# Mutating an antibody Fv against a Candidatus Egerieicola sporulation protein

The target is a sporulation protein from Candidatus Egerieicola: MTEPKTMMPHQLILEEKSRLSLTGVTGILSFDEACAVVETTLGQLTVEGQHLHIQKSDVETGDLVMDGQVNALSYKPLKKGGDGLLTRLLK

The starting Fv, numbered sequentially along each chain: VH: QVQLQQSGTELKKPGASVKISCKATGYDFTNYFMEWIKQRPGHGLEWIGEIYVSIGLINYNENFKGKATFTANTSSNTVYMQLSSLTSEDSAVYYCARLGPPPGFAYWGQGTLVTVSA VL: DIVMTQSQKFMSTSVGDRVSVTCKASQNISDFLAWYQEKPGQSPKTLIYSATNRYSGVPDRFTGSASGTDFTLTITNVQSEDLAEYFCQQSRSLPRTFGGGTKLEIK

Folding the sequences together gives this model.
Amino acid sequence: MTEPKTMMPHQLILEEKSRLSLTGVTGILSFDEACAVVETTLGQLTVEGQHLHIQKSDVETGDLVMDGQVNALSYKPLKKGGDGLLTRLLK
Amino acid sequence: QVQLQQSGTELKKPGASVKISCKATGYDFTNYFMEWIKQRPGHGLEWIGEIYVSIGLINYNENFKGKATFTANTSSNTVYMQLSSLTSEDSAVYYCARLGPPPGFAYWGQGTLVTVSA
Amino acid sequence: DIVMTQSQKFMSTSVGDRVSVTCKASQNISDFLAWYQEKPGQSPKTLIYSATNRYSGVPDRFTGSASGTDFTLTITNVQSEDLAEYFCQQSRSLPRTFGGGTKLEIK
Repeated sequence: MTEPKTMMPHQLILEEKSRLSLTGVTGILSFDEACAVVETTLGQLTVEGQHLHIQKSDVETGDLVMDGQVNALSYKPLKKGGDGLLTRLLK
Repeated sequence: QVQLQQSGTELKKPGASVKISCKATGYDFTNYFMEWIKQRPGHGLEWIGEIYVSIGLINYNENFKGKATFTANTSSNTVYMQLSSLTSEDSAVYYCARLGPPPGFAYWGQGTLVTVSA
Repeated sequence: DIVMTQSQKFMSTSVGDRVSVTCKASQNISDFLAWYQEKPGQSPKTLIYSATNRYSGVPDRFTGSASGTDFTLTITNVQSEDLAEYFCQQSRSLPRTFGGGTKLEIK
């Protein structure tokens, strides 16, 4: 048995639009040099840029560091399993 | 065009090892996660783990720690998975797949059949 | 580990019908769910990502939906080429986990 681990608070630090440091990362959903999609404790984060590369990742602490030219950052709200499309169609 | 080409069918005896290759073409494979998936008949799909080659980042499913080992050869654009101490429970088709974009396993290799029998 | 459950192992349908393949997560996974199709003799192919979005080249008759931890892949106007096994898969947390699969038979 292992003790439960406390999730790190999500933080985002962007230096010189070229080094992005994240905490509270719970998963990586997609990554390439132009776009990264990651899950965080505060929602899905999309990073758009050029020449993006992962420099460091630690699954237990939720740390992720990437380098490259960062052009945009956007969050998608955390969902609770989503509202069903069927629920909307029944109206 | 992105392609993942896996090595051919393997027939092995219990206790042996096997090393499966996955050659990537059409993209910079060092800057994407490569996923490994096991498929046994009647047991569905099981995620083995993933590798991000440029920094040697590896995540194993706990169930496969000690069983599976990922390596890569950047000059040949190839990722390898070695399975050790083979048993009949390791008989399966093994896939490599690229993680995204978009989210999900965007490209799949053709699969490698491993058969373990006395 | 997050368990993904596909309670129907086999389903049978006819060309032109509507069929729904269901998948239940053991805990909240938000929309971090994908659907895969595996046709006989072929590798799996991704149909749906983020619960509802079609991959490029996937026909409109494939639709993903979600309600809480219940996820559904709906196939309308079923075609003979839809003969396959369908898997759901979550990526909310490691390890990534798959449902047990649903084999769709076309009469």

All structures and binding effects here are computed, not measured, and may be mistaken.

## 1. Heavy-chain Y52L/L99Q, light-chain F32Y

This mutant is predicted to bind far less strongly than the parent sequence, initially the starting Fv. In the parent, heavy-chain Y52 (CDR-H2) lies against target F31 and I54 and hydrogen-bonds to the I54 backbone, which a leucine side chain cannot do. Heavy-chain L99 (CDR-H3) rests on target L29 and S30, and light-chain F32 (CDR-L1) on target L29, E39 and Q44. The mutant has no reliable pose, and no single mutation can be blamed.

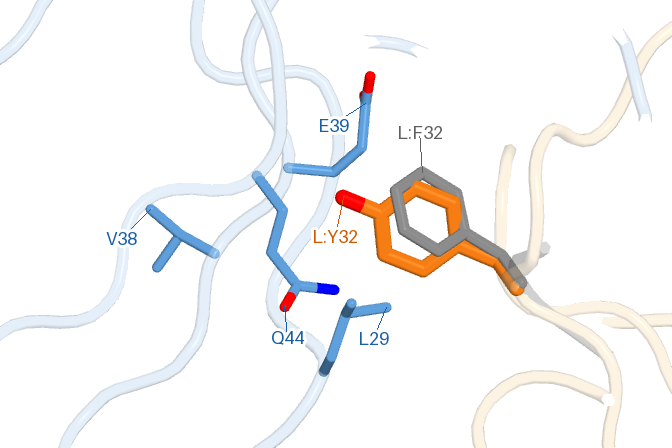
Light-chain F32Y overlaid on the parent pose near target L29, E39 and Q44, with the old side chain gray, the new orange and the target blue. Here and below, any dashes link polar atoms that lie close in one sampled model; the text follows the consensus of the predictions, so the two can differ.

## 2. Heavy-chain N31S/Y52F/L99S

With these mutations, binding is expected to weaken sharply. Heavy-chain N31 (CDR-H1) hydrogen-bonds to target H53 and the L52 backbone, and serine has a shorter reach. Y52F deletes a hydrogen-bonding hydroxyl, and L99S removes nonpolar bulk. Any of these could matter, but the mutant's placement is too uncertain to tell.

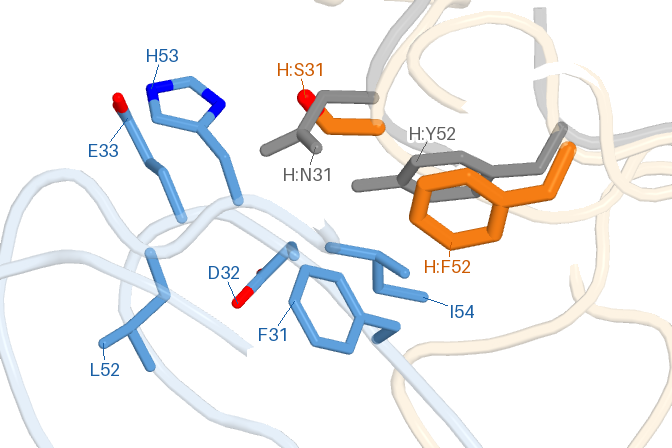
Heavy-chain N31S/Y52F overlaid on the parent pose near target F31, L52, H53 and I54.

## 3. Heavy-chain F33W/P103I, light-chain N28Q

Swapping in these residues leaves a much weaker predicted binder. Heavy-chain F33 (CDR-H1) sits against target I28 and I54, heavy-chain P103 (CDR-H3) meets target L29 and S30, and light-chain N28 (CDR-L1) makes no lasting contact. No dependable pose emerges. A bulkier ring or the loss of proline's rigidity might disturb the fit.

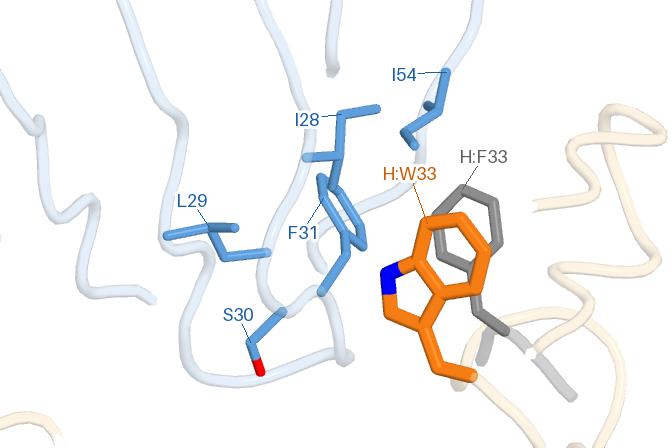
Heavy-chain F33W with target I28, L29, S30, F31 and I54.

## 4. Heavy-chain F33V

The F33V mutant is predicted to lose much of its affinity, and it cannot be placed with confidence. Valine is hydrophobic, but probably too short to span target I28 and I54 as phenylalanine does.

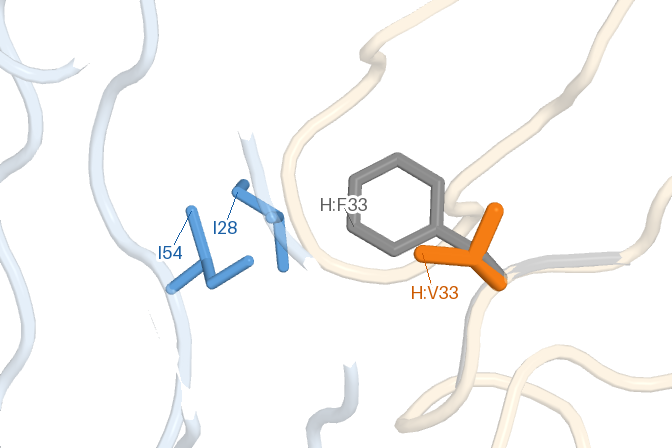
Heavy-chain F33V overlaid on the parent pose beside target I28 and I54.

## 5. Heavy-chain F33W

In the model, F33W seems to bind far less strongly than the parent sequence, again without a trustworthy pose. This mutation alone could therefore account for mutant 3. With smaller and larger side chains both disfavored, the site at target I28 and I54 appears to select for shape as well as hydrophobicity.

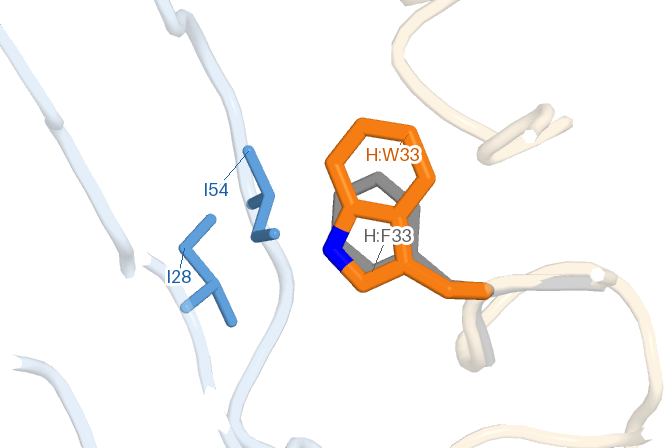
Heavy-chain F33W overlaid on the parent pose beside target I28 and I54.

## 6. Heavy-chain Y32N/L57F, light-chain F32Y

When these mutations are applied, predicted binding strengthens greatly, and the mutant becomes the parent sequence. Heavy-chain position 32 (CDR-H1) trades packing against target D32 for a hydrogen bond to the target F31 backbone; asparagine's amide suits the exposed backbone of a strand. Light-chain Y32 keeps the ring's contacts with target L29, E39 and Q44 and adds a hydrogen bond to E39, a natural partner for a hydroxyl. Heavy-chain F57 (CDR-H2) touches target S57, as leucine did.

Elsewhere, heavy-chain S54 now meets and hydrogen-bonds to target H53, and heavy-chain P103 reaches target V37. The new polar contacts plausibly explain the gain, though the credit cannot be divided.

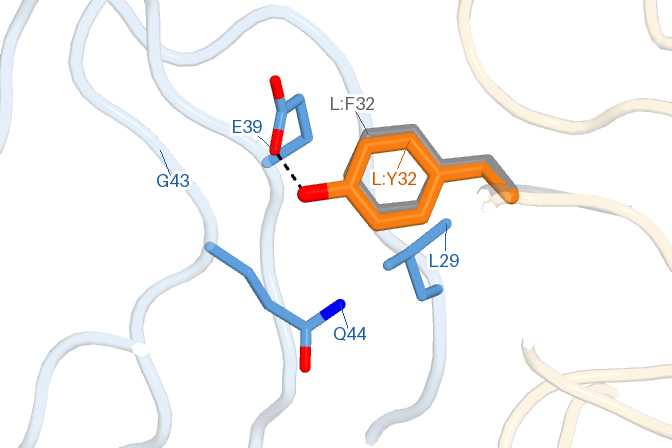
Light-chain F32Y with target L29, E39, G43 and Q44.

## 7. Heavy-chain I55Y

Introducing I55Y is expected to make a weaker binder. The isoleucine, in CDR-H2, lies against target I54 and Q55. Tyrosine stays on Q55 and hydrogen-bonds to it but leaves I54, while heavy-chain S54 loses its hold on target H53. The new hydrogen bond apparently does not repay what is given up around it.

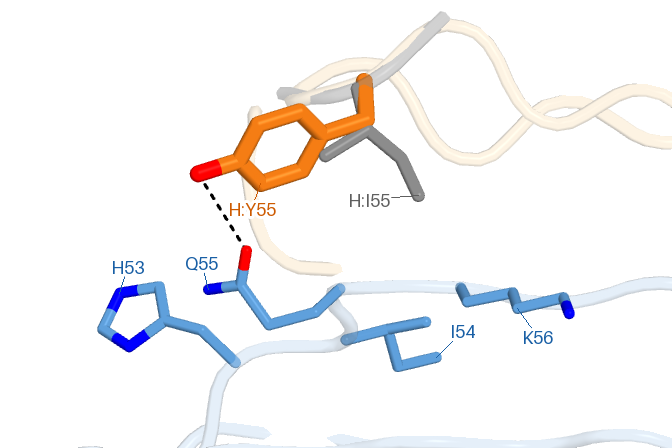
Heavy-chain I55Y with target H53, I54, Q55 and K56.

## 8. Heavy-chain F57L

The F57L mutant gains predicted affinity and becomes the parent sequence. Both side chains rest on target S57, so the contacts do not explain the difference. Because this restores the starting leucine, the advance over the starting Fv belongs jointly to heavy-chain Y32N and light-chain F32Y.

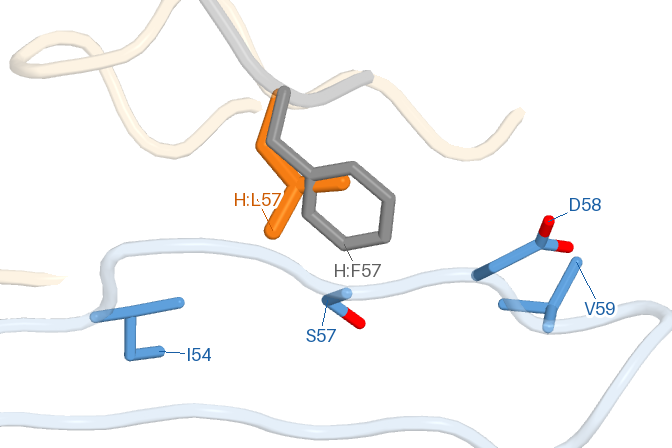
Heavy-chain F57L with target I54, S57, D58 and V59.

## 9. Heavy-chain N32Y/L57I, light-chain Y32F

This mutant appears, by prediction, to bind far less strongly than the parent sequence. Heavy-chain Y32 packs against and hydrogen-bonds to target D32, replacing the bond to the target F31 backbone. Light-chain F32 keeps its packing but lacks the hydrogen bonds that the parent's tyrosine makes to target E39 and the Q44 backbone. Heavy-chain S54 also leaves target H53, and heavy-chain F33 leaves target F31.

Added packing, of heavy-chain I57 on target I54 and light-chain R92 on target T26, does not compensate. The result fits the value of the two reversed mutations, although L57I may contribute.

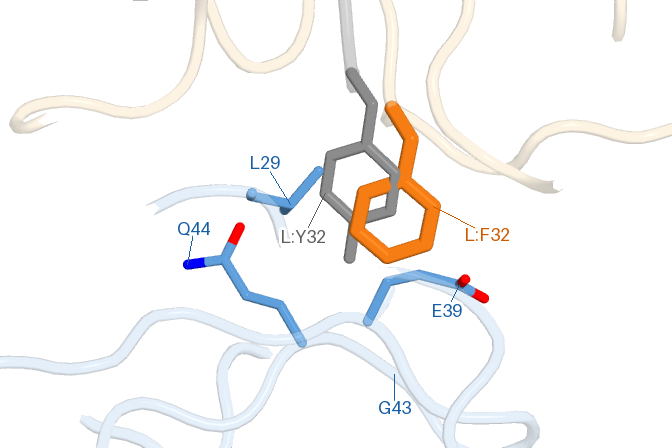
Light-chain Y32F with target L29, E39, G43 and Q44.

## 10. Heavy-chain L99S

With L99S in place, modelled binding weakens sharply. In the parent sequence, leucine covers target I28, L29 and S30, whereas serine only grazes L29. Light-chain R96 (CDR-L3) and Y32 also lose their hydrogen bonds to the backbones of target I28 and Q44, respectively. Leucine's bulk thus seems to fill a hydrophobic site and help seat the light chain, which may partly explain mutants 1 and 2.

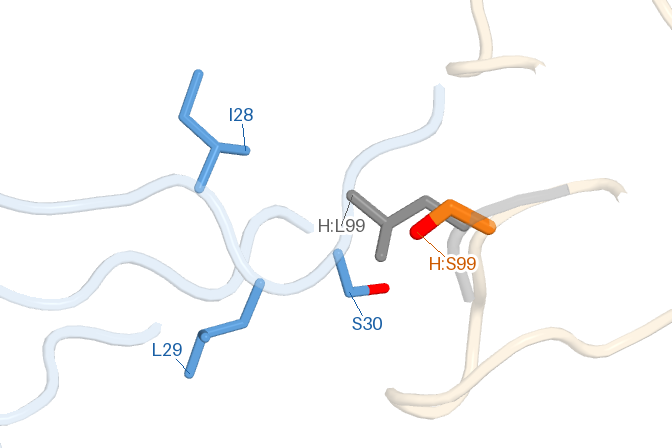
Heavy-chain L99S with target I28, L29 and S30.

## 11. Heavy-chain Y52F/I55N, light-chain R92N

These substitutions yield a far weaker predicted binder, with no convincing pose. Y52F removes the hydroxyl that can bond to the target I54 backbone, and I55N puts a polar group where isoleucine met I54. Light-chain R92 (CDR-L3) forms a salt bridge with target E39 and a hydrogen bond to target T26; short, neutral asparagine cannot supply the charge. The separate costs are unknown.

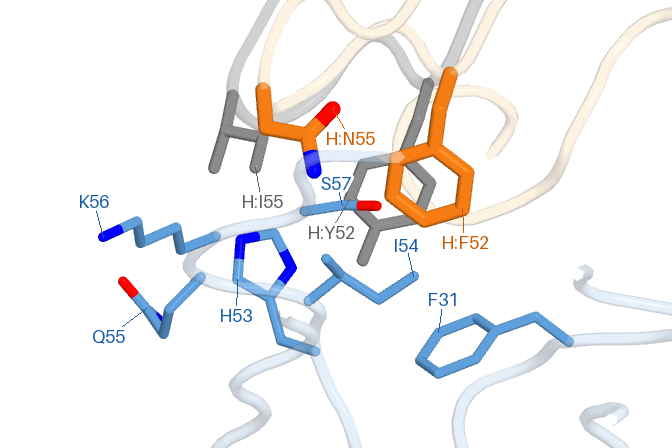
Heavy-chain Y52F/I55N near target F31, H53, I54, Q55 and S57.

## 12. Heavy-chain P103E

The P103E mutant is expected to keep roughly the affinity of the parent sequence, which is retained. Glutamate still meets target L29 and V37, perhaps through its methylene groups, but no longer S30. Light-chain Y32 loses its bond to the target Q44 backbone, suggesting that neither lost contact is essential.

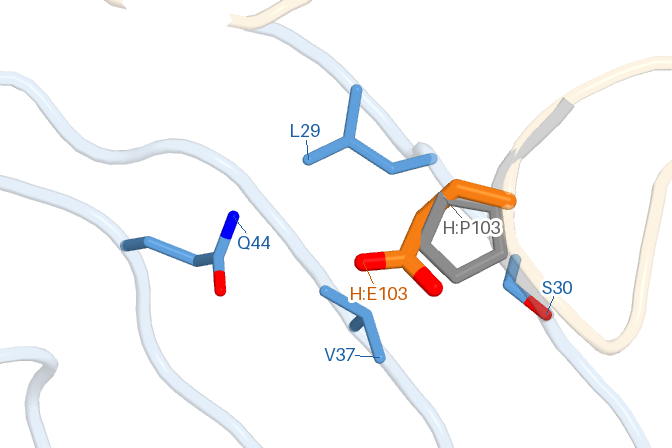
Heavy-chain P103E with target L29, S30, V37 and Q44.

## 13. Heavy-chain N32Y/Y52R, light-chain R92K

The prediction suggests that this mutant binds far less strongly than the parent sequence, and its pose is unresolved. N32Y removes the asparagine bonded to the target F31 backbone. Y52R brings a flexible, charged side chain to the nonpolar target F31 and I54. R92K keeps the charge that pairs with target E39, but changes its reach and geometry. Which change dominates is unclear.

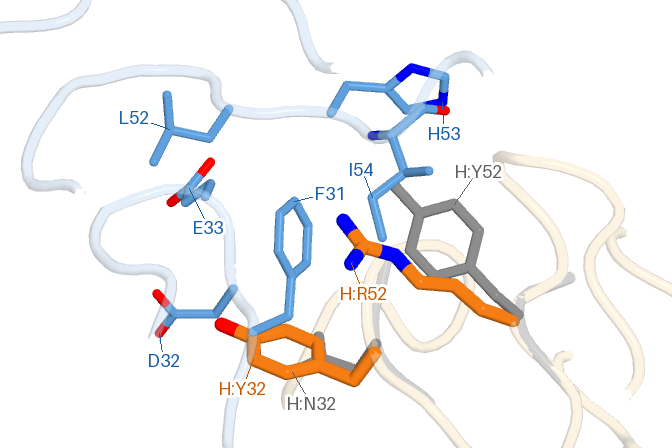
Heavy-chain N32Y/Y52R overlaid on the parent pose near target F31, D32 and I54.

## 14. Heavy-chain Y52R/L57I/P102V

When this combination is applied, computed binding falls steeply, and no firm pose is found. Heavy-chain P102 (CDR-H3) only brushes target S30, though it may shape the loop, and L57I is a modest change beside target S57. Losing the ring and hydroxyl of Y52 at target F31 and I54 is the likeliest cause, but remains an inference.

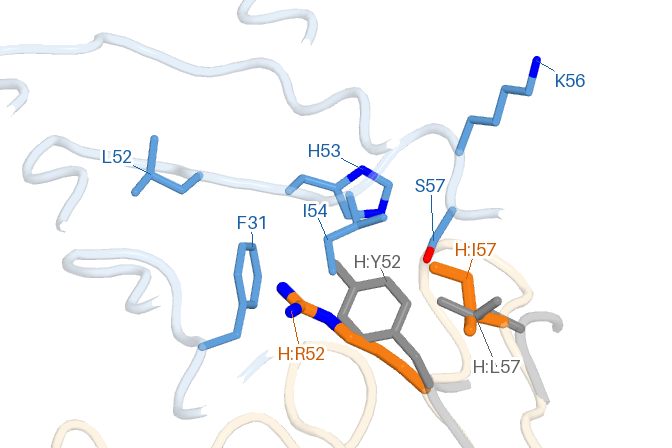
Heavy-chain Y52R/L57I overlaid on the parent pose near target F31, I54 and S57.

## 15. Heavy-chain F33H

Swapping in F33H is predicted to leave a much weaker binder. Phenylalanine in the parent sequence contacts target I28, F31 and I54, while histidine retains only I28. Its smaller, more polar ring probably covers this hydrophobic patch poorly.

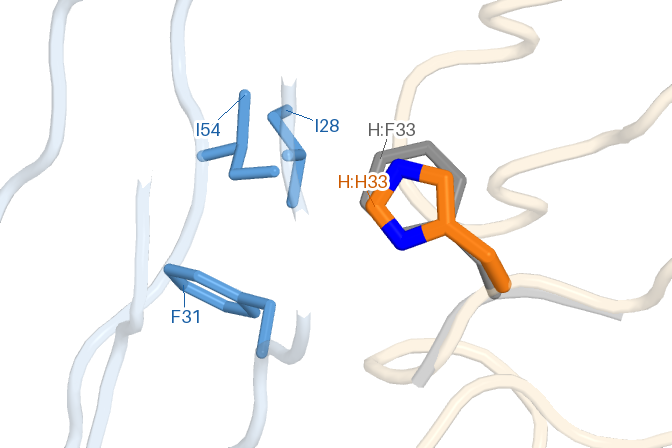
Heavy-chain F33H with target I28, F31 and I54.

## What the target asks of a binder

The best design is mutant 8, which differs from the starting Fv by heavy-chain Y32N and light-chain F32Y. It has a confidently modelled interface and far stronger predicted binding than the start.

Its sequence is: VH: QVQLQQSGTELKKPGASVKISCKATGYDFTNNFMEWIKQRPGHGLEWIGEIYVSIGLINYNENFKGKATFTANTSSNTVYMQLSSLTSEDSAVYYCARLGPPPGFAYWGQGTLVTVSA VL: DIVMTQSQKFMSTSVGDRVSVTCKASQNISDYLAWYQEKPGQSPKTLIYSATNRYSGVPDRFTGSASGTDFTLTITNVQSEDLAEYFCQQSRSLPRTFGGGTKLEIK

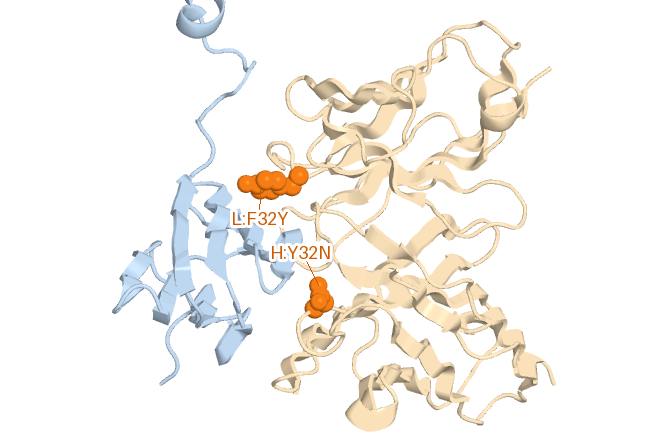
The final complex, with the target pale blue, the binder pale orange and the side chains that differ from the start as orange spheres.

The predictions favor closely fitted nonpolar side chains on target I28, L29, F31 and I54. Heavy-chain position 33 calls for phenylalanine over valine, tryptophan or histidine, and position 99 for leucine over serine. Heavy-chain I55 is preferred to tyrosine and L57 to phenylalanine, while position 103 accepts proline or glutamate.

Around this core, they favor well-placed polar groups, notably the pairing of heavy-chain N32 at the target F31 backbone with light-chain Y32 at target E39. Heavy-chain Y52 and light-chain R92 also look worth keeping: every mutant that replaces either fares far worse, though neither is changed alone. The best design further retains heavy-chain N31 and S54 at target L52 and H53, light-chain R96 at the target I28 backbone, and a salt bridge from light-chain D31 to target K76.

The changes to avoid, on these predictions, are those that shrink, enlarge or add polarity to the hydrophobic core, or that gain a hydrogen bond at the expense of existing packing and neighboring contacts.